# Nanobody mutations against a bacterial HTH arsR-type domain-containing protein

Target sequence: MKRDIQKQNEEKLCFELAEFFKIFSDSTRIRILNLLKRQELSVGDIAEELKMHQSAISHQLRILKQSRLVKVRREGKNSFYSLDDEHIEIILQYGIDHINERGK

Starting nanobody, numbered sequentially along the chain: QVQLVESGGGLVQAGGTLKLSCAASGSSIIFLVMAWYRQAPGKQRELVASIFVDGSTYYADSVKGRFTISKDNAENTLYLRMNSLKPEDTAVYYCKALSFAGGRLNKYWGQGTQVTVSS

Here is the predicted structure of the unmutated complex.
């Protein structure tokens, strides 16, 4: 009984983590998140840097905001985006470090 | 619905040791990323240490080698052991838990416990 409940909880955790990490499994969203490390940028700034249309960037930012990976600060008509939490940067950096270490 | 209650803060002389506790309820800490933050007067809240679900840890450079984050799954409690305390470590220390339920990053905060390091 206790082991069955523990196993069910572990399976639920794995499912929830898989759903969460699907947000990271898109190179455009990763590029946006990387740009937002330690800085705040408008939709226009992100679009210019990535050489993409603002509408495409706005769509990706909406997905990221719904998953609480980014936060928004409004100033008049402008919206400025940043990473929602320091742990997002840590997660990105761990992934980068892991990829870079495979050649050592 | 996760609730976090910190304890163990107090006044200590420089070079001393303190152990902070964060008792969690409403969820098992086995499934949570947990962290300690601190906020000194007039400063922004900063990350001190994190412990991930797999037990791996992260420390801010300012505390590496002096602080140890750990958790006791049986007591559902997060700890921060602070050695070689400096006046610069004076702050309110906050416990934080992260959940990934519903494909979202969910955050829970404790009320904080004061740590004061006198010279």
């Amino acid at each position: 009984m206790k082991r069955d409940i523990q196993k069910q909880n572990e399976e639920k955790l794995c499912f929830e983590l898989a759903e969460f990490f699907k947000i990271f499994s898109d190179s455009t969203r990763i590029r946006i998140l990387n740009l937002l490390k330690r800085q705040e940028l408008s939709v226009g700034d992100i679009a210019e840097e990535l050489k993409m249309h603002q509408s495409a960037i706005s769509h990706q930012l909406r997905i990221l905001k719904q998953s609480r990976l980014v936060k928004v600060r409004r100033e008049g008509k402008n919206s400025f985006y940043s990473l929602d939490d320091e742990h997002i940067e840590i997660i990105l950096q761990y992934g980068i470090d892991h990829i870079n270490e495979r050649g050592k | 619905q996760v609730q976090l209650v910190e304890s163990g803060g107090g006044l200590v002389q420089a070079g001393g040791t303190l152990k902070l506790s964060c008792a969690a309820s409403g969820s098992s800490i086995i499934f949570l990323v947990m962290a300690w933050y601190r906020q000194a007067p007039g400063k922004q809240r900063e990350l001190v240490a994190s412990i991930f679900v797999d037990g791996s840890t992260y420390y801010a450079d300012s505390v590496k080698g002096r602080f140890t984050i750990s958790k006791d799954n049986a007591e559902n409690t997060l700890y921060l052991r602070m050695n070689s305390l400096k006046p610069e470590d004076t702050a309110v220390y906050y416990c934080k838990a992260l959940s990934f339920a519903g494909g979202r990053l969910n955050k829970y905060w404790g009320q904080g416990t004061q740590v004061t390091v006198s010279s």

All structures and effects on binding are computational judgments drawn from a predicted interface, not measurements.

## Round 1: valine 33 to serine

The starting nanobody, the first reference, cannot be placed reliably on the target, so its CDR1 residue Val33 has no assignable contacts. Predicted affinity is lower with serine. The placement remains uncertain, leaving no structural explanation, and valine stays.

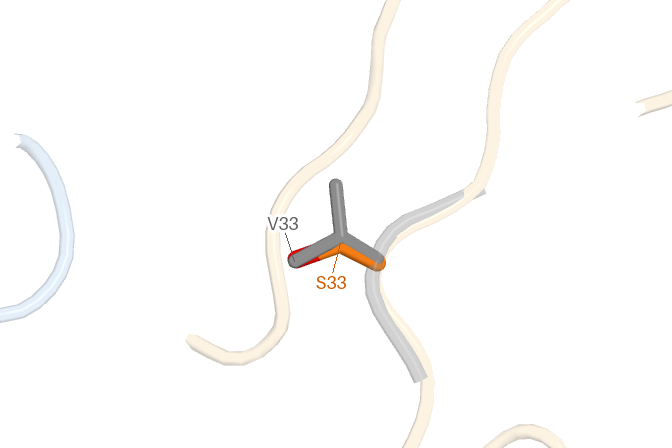
Valine 33 to serine, with the old binder overlaid on the new pose and no target residue near enough to draw; close-ups show old side chains in gray, new ones in orange and target residues in blue. Only one of the repeated predictions is pictured each time, with dashes for its possible hydrogen bonds; the description keeps to bonds found in a majority of the models.

## Round 2: serine 56 to alanine

Ser56 lies in CDR2, and its partners are likewise unknown. The mutation is predicted to stabilize the complex, and this variant becomes the reference. The nanobody now has a defined pose, but Ala56 makes no consistent contact with the target. Any benefit is probably indirect, perhaps through the shape of the loop.

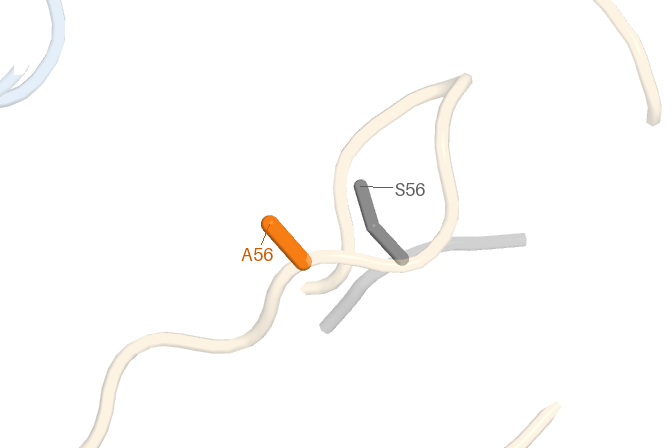
Serine 56 to alanine, with no target residue near enough to draw.

## Round 3: aspartate 54 to glycine

Asp54, also in CDR2, has no persistent partner on the target. The glycine variant is superior by the score and is carried forward. Gly54 makes no lasting contact either, but nanobody Leu98 replaces Leu105 in packing against target Asp85. Glycine may ease a turn in the loop, or losing a negative charge may suit a target surface rich in acidic residues.

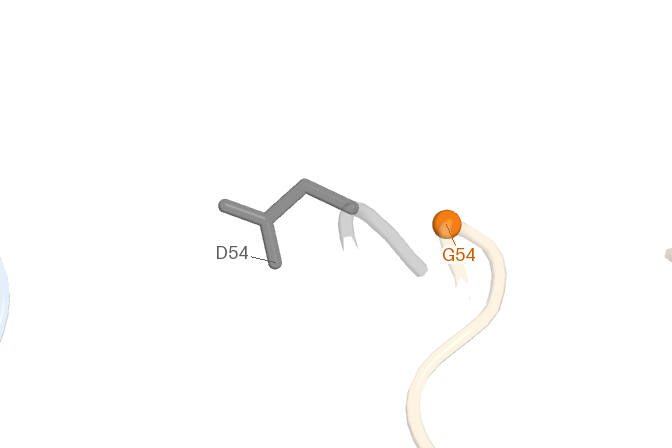
Aspartate 54 to glycine, with no target residue in range.

## Round 4: phenylalanine 100 to leucine

Phe100 in CDR3 rests against Glu19, Phe20 and Ile23 of a target helix. Leucine is predicted to destabilize the complex severely and is discarded. Of those partners it keeps only Phe20, and a new contact between nanobody Leu105 and target Ile88 does not compensate. Hydrophobicity alone seems insufficient here, as a broad aromatic ring covers surface that leucine cannot.

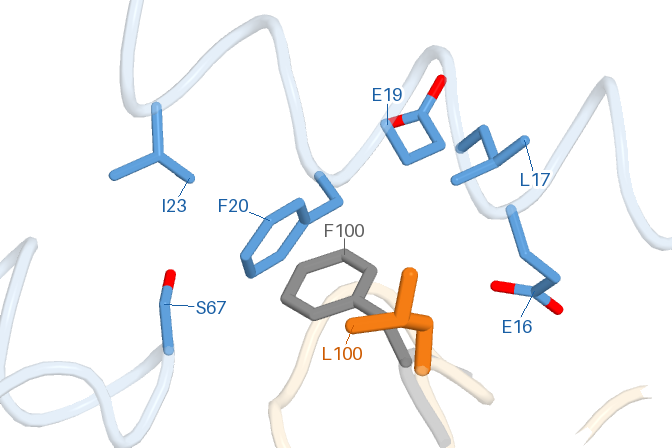
Phenylalanine 100 to leucine, with target Glu16, Leu17, Glu19, Phe20, Ile23 and Ser67.

## Round 5: alanine 101 to lysine

Ala101 in CDR3 only grazes target Glu16. Predicted affinity is essentially unchanged, so the reference stands. Despite its opposite charge, lysine forms no salt bridge and meets Glu16 just as lightly, which suggests a position largely exposed to solvent.

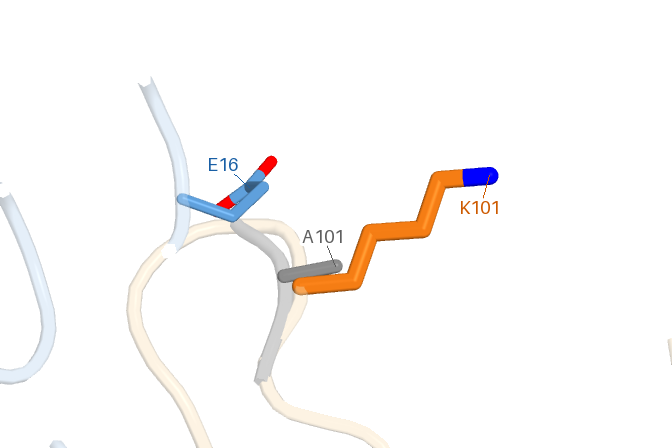
Alanine 101 to lysine, beside target Glu16.

## Round 6: serine 99 to valine

The CDR3 residue Ser99 makes no sustained contact with the target. Predicted affinity is higher with valine, and the reference now carries Gly54, Ala56 and Val99. Valine itself gains no steady partner, but nanobody Ile30, Leu32 and Leu47 now pack against target Leu13, Phe20 and His87, respectively, while nanobody Phe31 leaves target Asn9. Replacing serine may change how CDR3 sits against the neighboring loops.

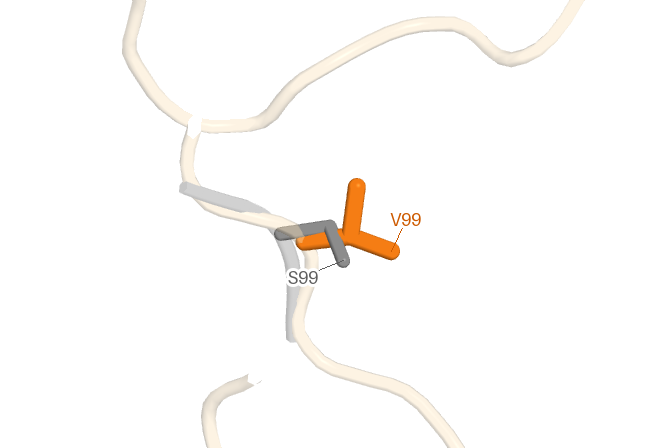
Serine 99 to valine, with no target residue close enough to show.

## Round 7: alanine 35 to glycine

Ala35, at the end of CDR1, lightly brushes target His87. The two variants are comparable by the score, and alanine is retained. Glycine gives up the marginal contact, implying that the methyl group contributes little.

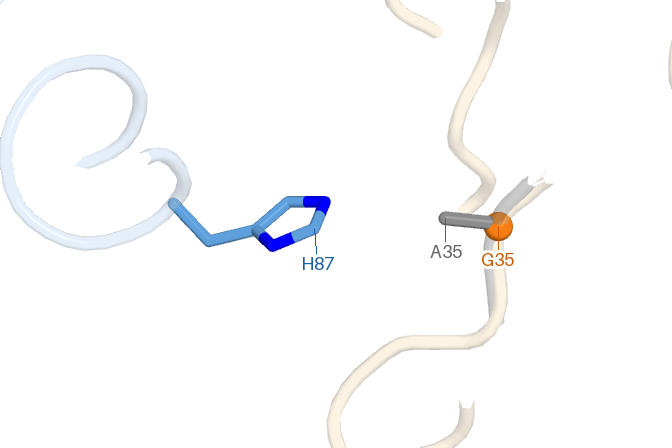
Alanine 35 to glycine, near target His87.

## Round 8: leucine 105 to arginine

Leu105 in CDR3 packs against target Arg68, and its backbone hydrogen-bonds to both Arg68 and the backbone of target Ser67. The arginine variant is far inferior by the score and is dropped. It no longer has a reliable pose. A plausible cause is that a long positive side chain beside Arg68 brings repulsion and disturbs the backbone pairing.

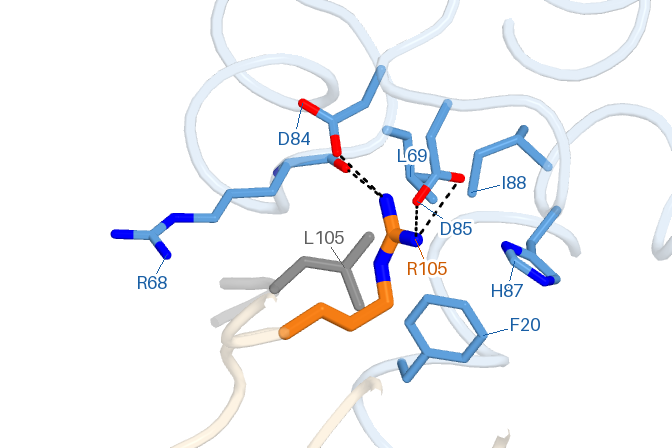
Leucine 105 to arginine, with target Phe20, Arg68, Leu69, Asp84, Asp85, His87 and Ile88.

## Round 9: alanine 101 to isoleucine

The reference still has Ala101, in faint contact with target Glu16. Isoleucine leaves the predicted stability of the complex about the same and is not adopted. It does pack against Glu16, but a hydrophobic group probably gains little from an exposed, charged partner.

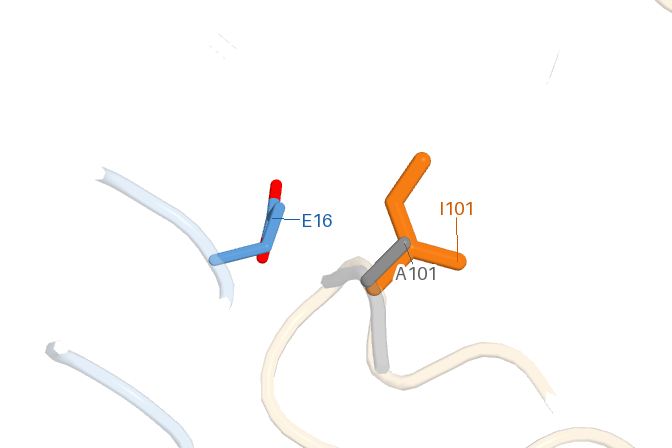
Alanine 101 to isoleucine, beside target Glu16.

## Round 10: phenylalanine 100 to tyrosine

In the current reference, Phe100 lies against target Glu19, Phe20 and Ser67. Predicted affinity holds level, and phenylalanine stays. Tyrosine loses Ser67 but keeps Glu19 and Phe20. Together with the leucine result, this points to the aromatic ring as the important feature.

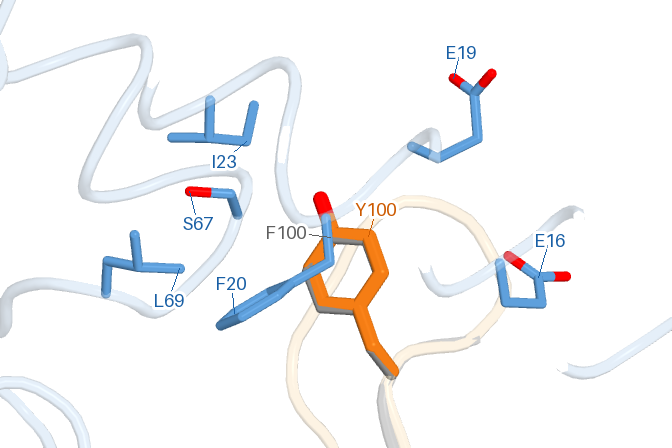
Phenylalanine 100 to tyrosine, with target Glu16, Glu19, Phe20, Ile23, Ser67 and Leu69.

## Round 11: glycine 102 to asparagine

Gly102 in CDR3 sits at the edge of contact with target Glu16. The mutation is predicted to be neutral and is not kept. Asparagine is equally peripheral, and nanobody Phe52 loses its packing on target Tyr94 without evident cost. The loop appears to have room for a side chain here.

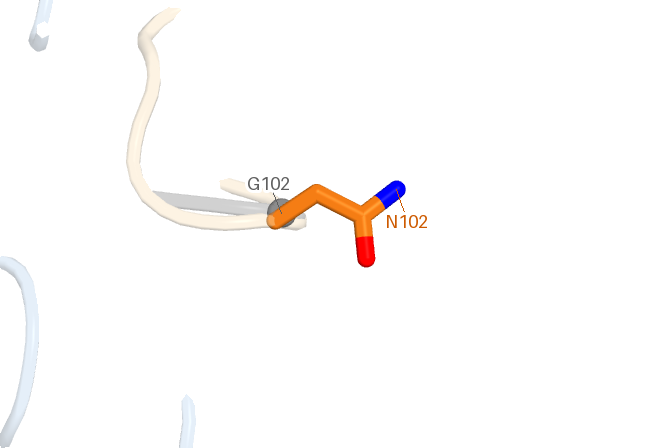
Glycine 102 to asparagine, with no target residue in range.

## Round 12: threonine 57 to valine

Thr57 in CDR2 hydrogen-bonds through its backbone to target Tyr94. Valine is on a par with it by the score, so the reference is unchanged. The bond survives, although nanobody Phe52 again leaves Tyr94. A backbone bond does not need the threonine hydroxyl, which likely explains the tolerance.

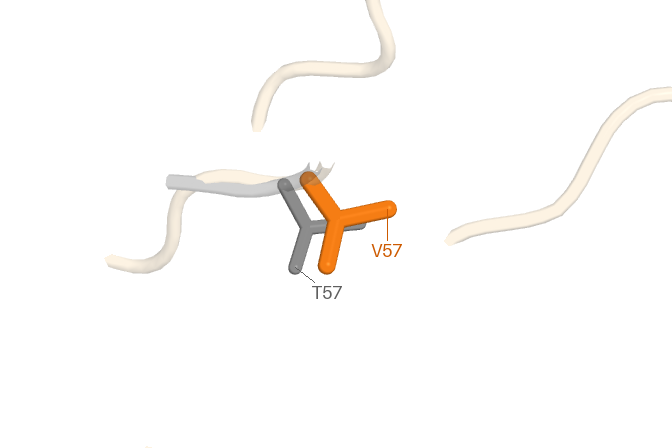
Threonine 57 to valine, with no target residue near enough to draw.

## Round 13: glycine 103 to alanine

Gly103 in CDR3 skims target Gln66 and Ser67. Predicted affinity is much lower with alanine, and glycine is retained.

Ala103 gains a backbone hydrogen bond to target Ser67, but other contacts shift. Nanobody Phe100 trades target Glu19 for Glu16 and Leu17, and nanobody Ile30 picks up target Lys12. Nanobody Arg104 and Phe52 lose their packing on target Arg68 and Tyr94, respectively. Such broad changes from one methyl group suggest that the loop relies on a backbone shape that glycine adopts most easily.

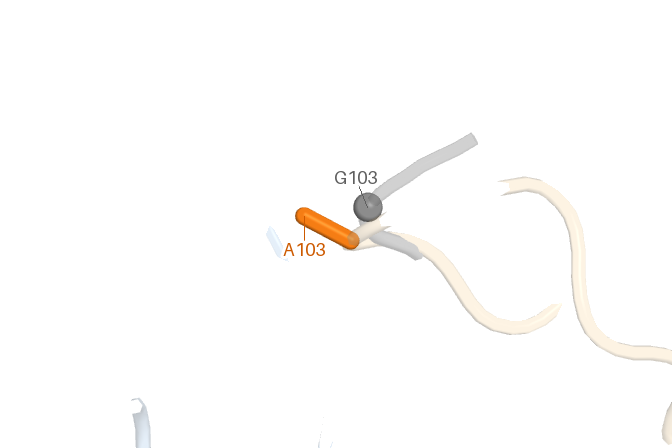
Glycine 103 to alanine, with no target residue close enough to show.

## Round 14: tyrosine 58 to tryptophan

Tyr58 in CDR2 leans on target Ile90. Predicted affinity shows no clear change, and tyrosine remains. Tryptophan packs on the same residue and finds no additional partner, so either ring seems sufficient.

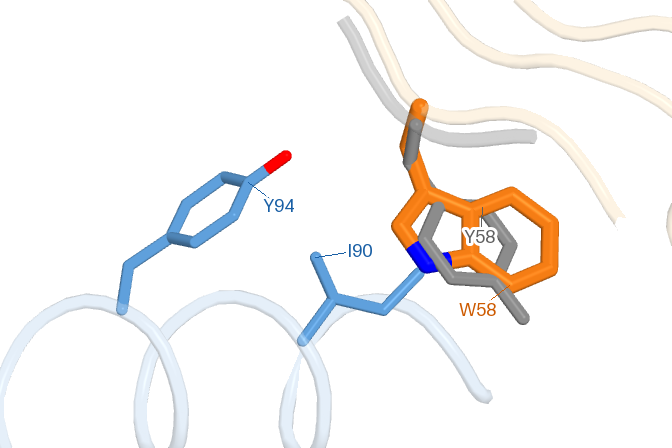
Tyrosine 58 to tryptophan, with target Ile90 and Tyr94.

## Round 15: glycine 103 to glutamine

Gly103 of the reference lies in marginal contact with target Gln66 and Ser67. Glutamine is predicted to destabilize the complex and is set aside. It packs on target Glu19 and Ile23 and makes a backbone hydrogen bond to Ser67, while nanobody Phe52 loses target Tyr94. The penalty is smaller than for alanine, so bulk alone is an unlikely cause. The added packing may partly offset the loss of glycine's flexibility.

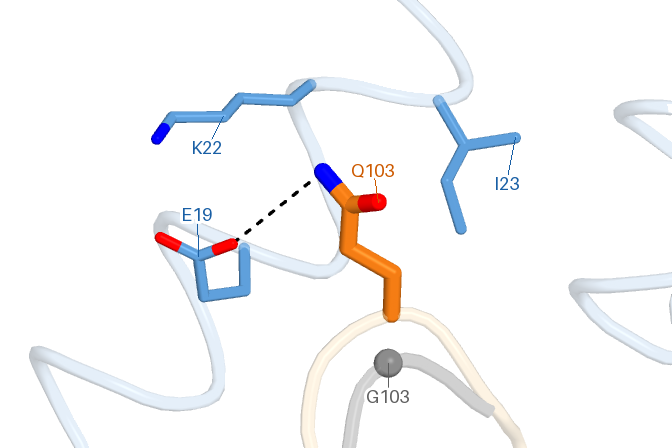
Glycine 103 to glutamine, with target Glu19, Lys22 and Ile23.

## Round 16: arginine 104 to glutamine

Arg104 in CDR3 packs against target Ser67 and Arg68, bringing two positive charges close together. The variant ties with the reference by the score and is not carried forward. Glutamine preserves the packing, removes the like-charge pairing, and hydrogen-bonds to target Arg68 and the backbone of Gln66. These changes look favorable, and the contacts do not explain why they bring no gain.

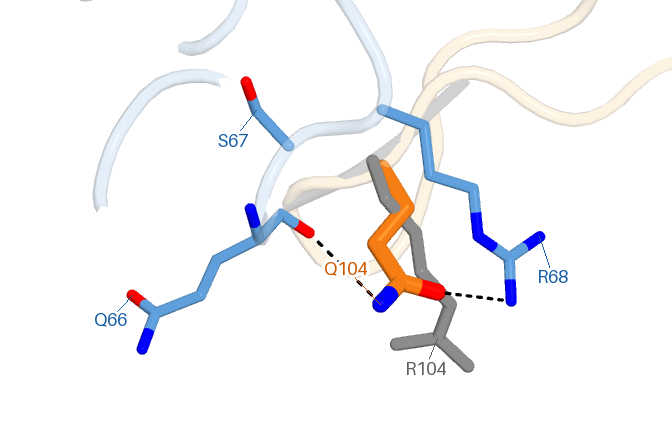
Arginine 104 to glutamine, with target Gln66, Ser67 and Arg68.

## Round 17: arginine 104 to lysine

Arg104 still rests on target Ser67 and the similarly charged Arg68. Lysine makes no appreciable difference to predicted affinity, and arginine stays. It keeps the packing and like-charge pairing with Arg68 but loses Ser67, and nanobody Phe52 parts from target Tyr94. Charge appears to matter little at this position, perhaps because solvent screens it.

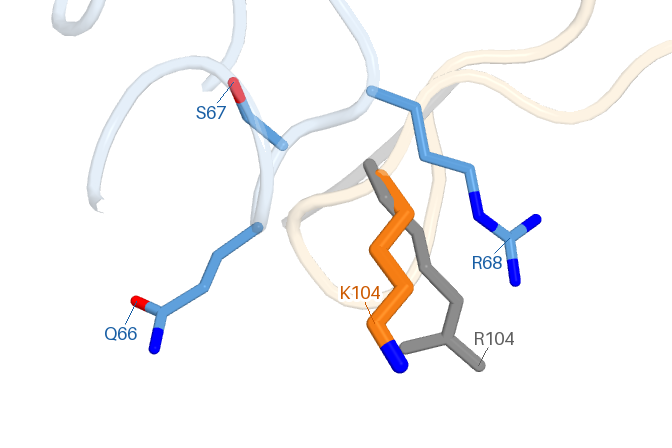
Arginine 104 to lysine, with target Gln66, Ser67 and Arg68.

## Round 18: valine 99 to arginine

Val99 has no regular partner on the target. With arginine the complex is predicted to be about as stable, so valine is kept.

Arg99 forms a salt bridge with target Glu16 but also approaches the positive Lys12. Nanobody Phe31 gains packing on target Asn9, Lys12 and Leu13, while the Ile30, Leu32 and Leu47 contacts acquired in round 6 disappear. The gains and losses may cancel, with valine and arginine supporting different but comparable arrangements.

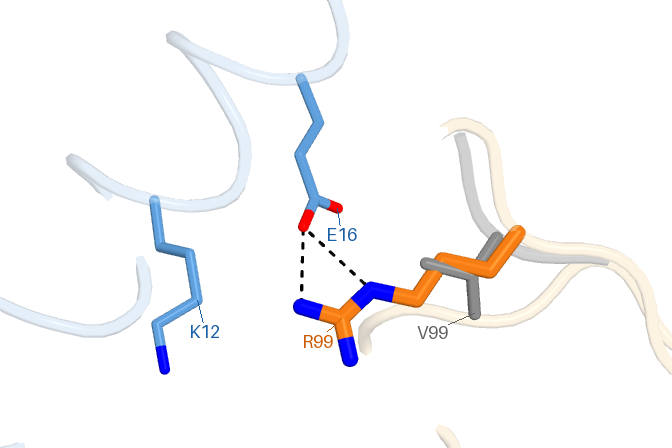
Valine 99 to arginine, with target Lys12 and Glu16.

## Round 19: alanine 35 to lysine

Ala35 remains in slight contact with target His87. Lysine is predicted to destabilize the complex strongly and is rejected. It makes a salt bridge with target Glu89, but the nanobody adopts a different pose. Since glycine is tolerated, the likely problem is that a long, charged side chain does not fit the reference arrangement.

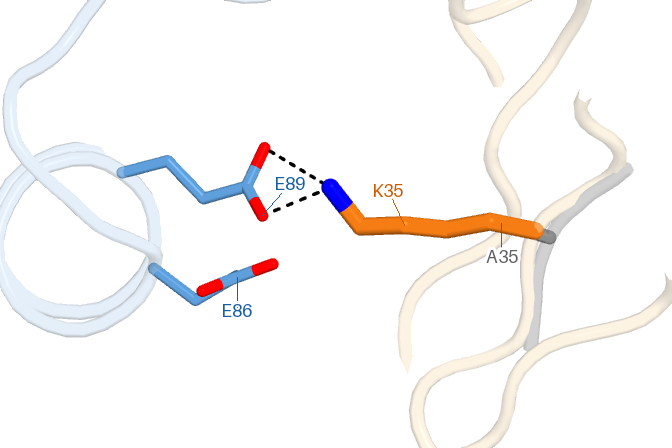
Alanine 35 to lysine, with the old binder overlaid on the new pose and target Glu86 and Glu89 drawn.

## Final design and interface requirements

The best design is the reference from round 6, combining serine 56 to alanine, aspartate 54 to glycine and serine 99 to valine. It is far superior to the start by the score, and its interface is predicted with confidence.

Final sequence: QVQLVESGGGLVQAGGTLKLSCAASGSSIIFLVMAWYRQAPGKQRELVASIFVGGATYYADSVKGRFTISKDNAENTLYLRMNSLKPEDTAVYYCKALVFAGGRLNKYWGQGTQVTVSS

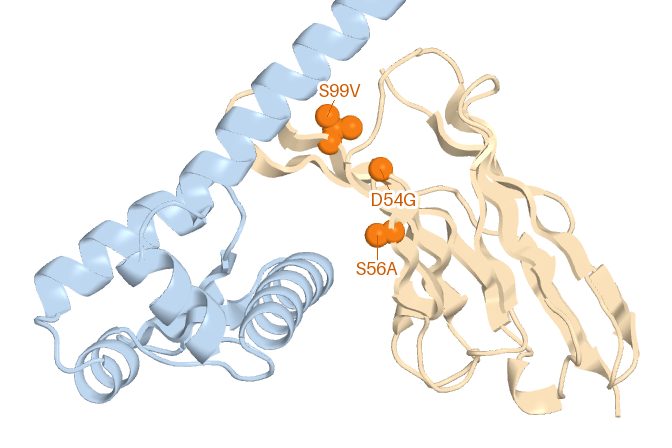
The final complex, with the target in pale blue, the binder in pale orange and the side chains that differ from the start as orange spheres.

On the target's Glu19 and Phe20, the predictions favor an aromatic ring at nanobody position 100. At the target's Ser67 and Arg68, they favor leucine at 105, with its backbone hydrogen bonds, preceded by glycine at 103.

The modelled interface also surrounds target His87 with nanobody Val33, Tyr37, Leu47, Ser50, Phe52 and Leu98, and covers target Ile90 with aromatic residues at 52 and 58. Nanobody Ile30 and Val53 meet target Leu13, while Lys96 and Lys107 form salt bridges with target Asp85 and Asp84, respectively. Most of these positions are not varied, so their individual importance is unknown.

The predictions further favor a small residue at nanobody position 35, and Gly54, Ala56 and Val99, although these three make no steady target contact. Positions 57, 58, 101, 102 and 104 tolerate the substitutions tried. They disfavor serine at 33 and, above all, leucine at 100, alanine at 103, arginine at 105 and lysine at 35. An extra hydrogen bond or salt bridge is not expected to help if it comes at the cost of the CDR3 shape or the pose.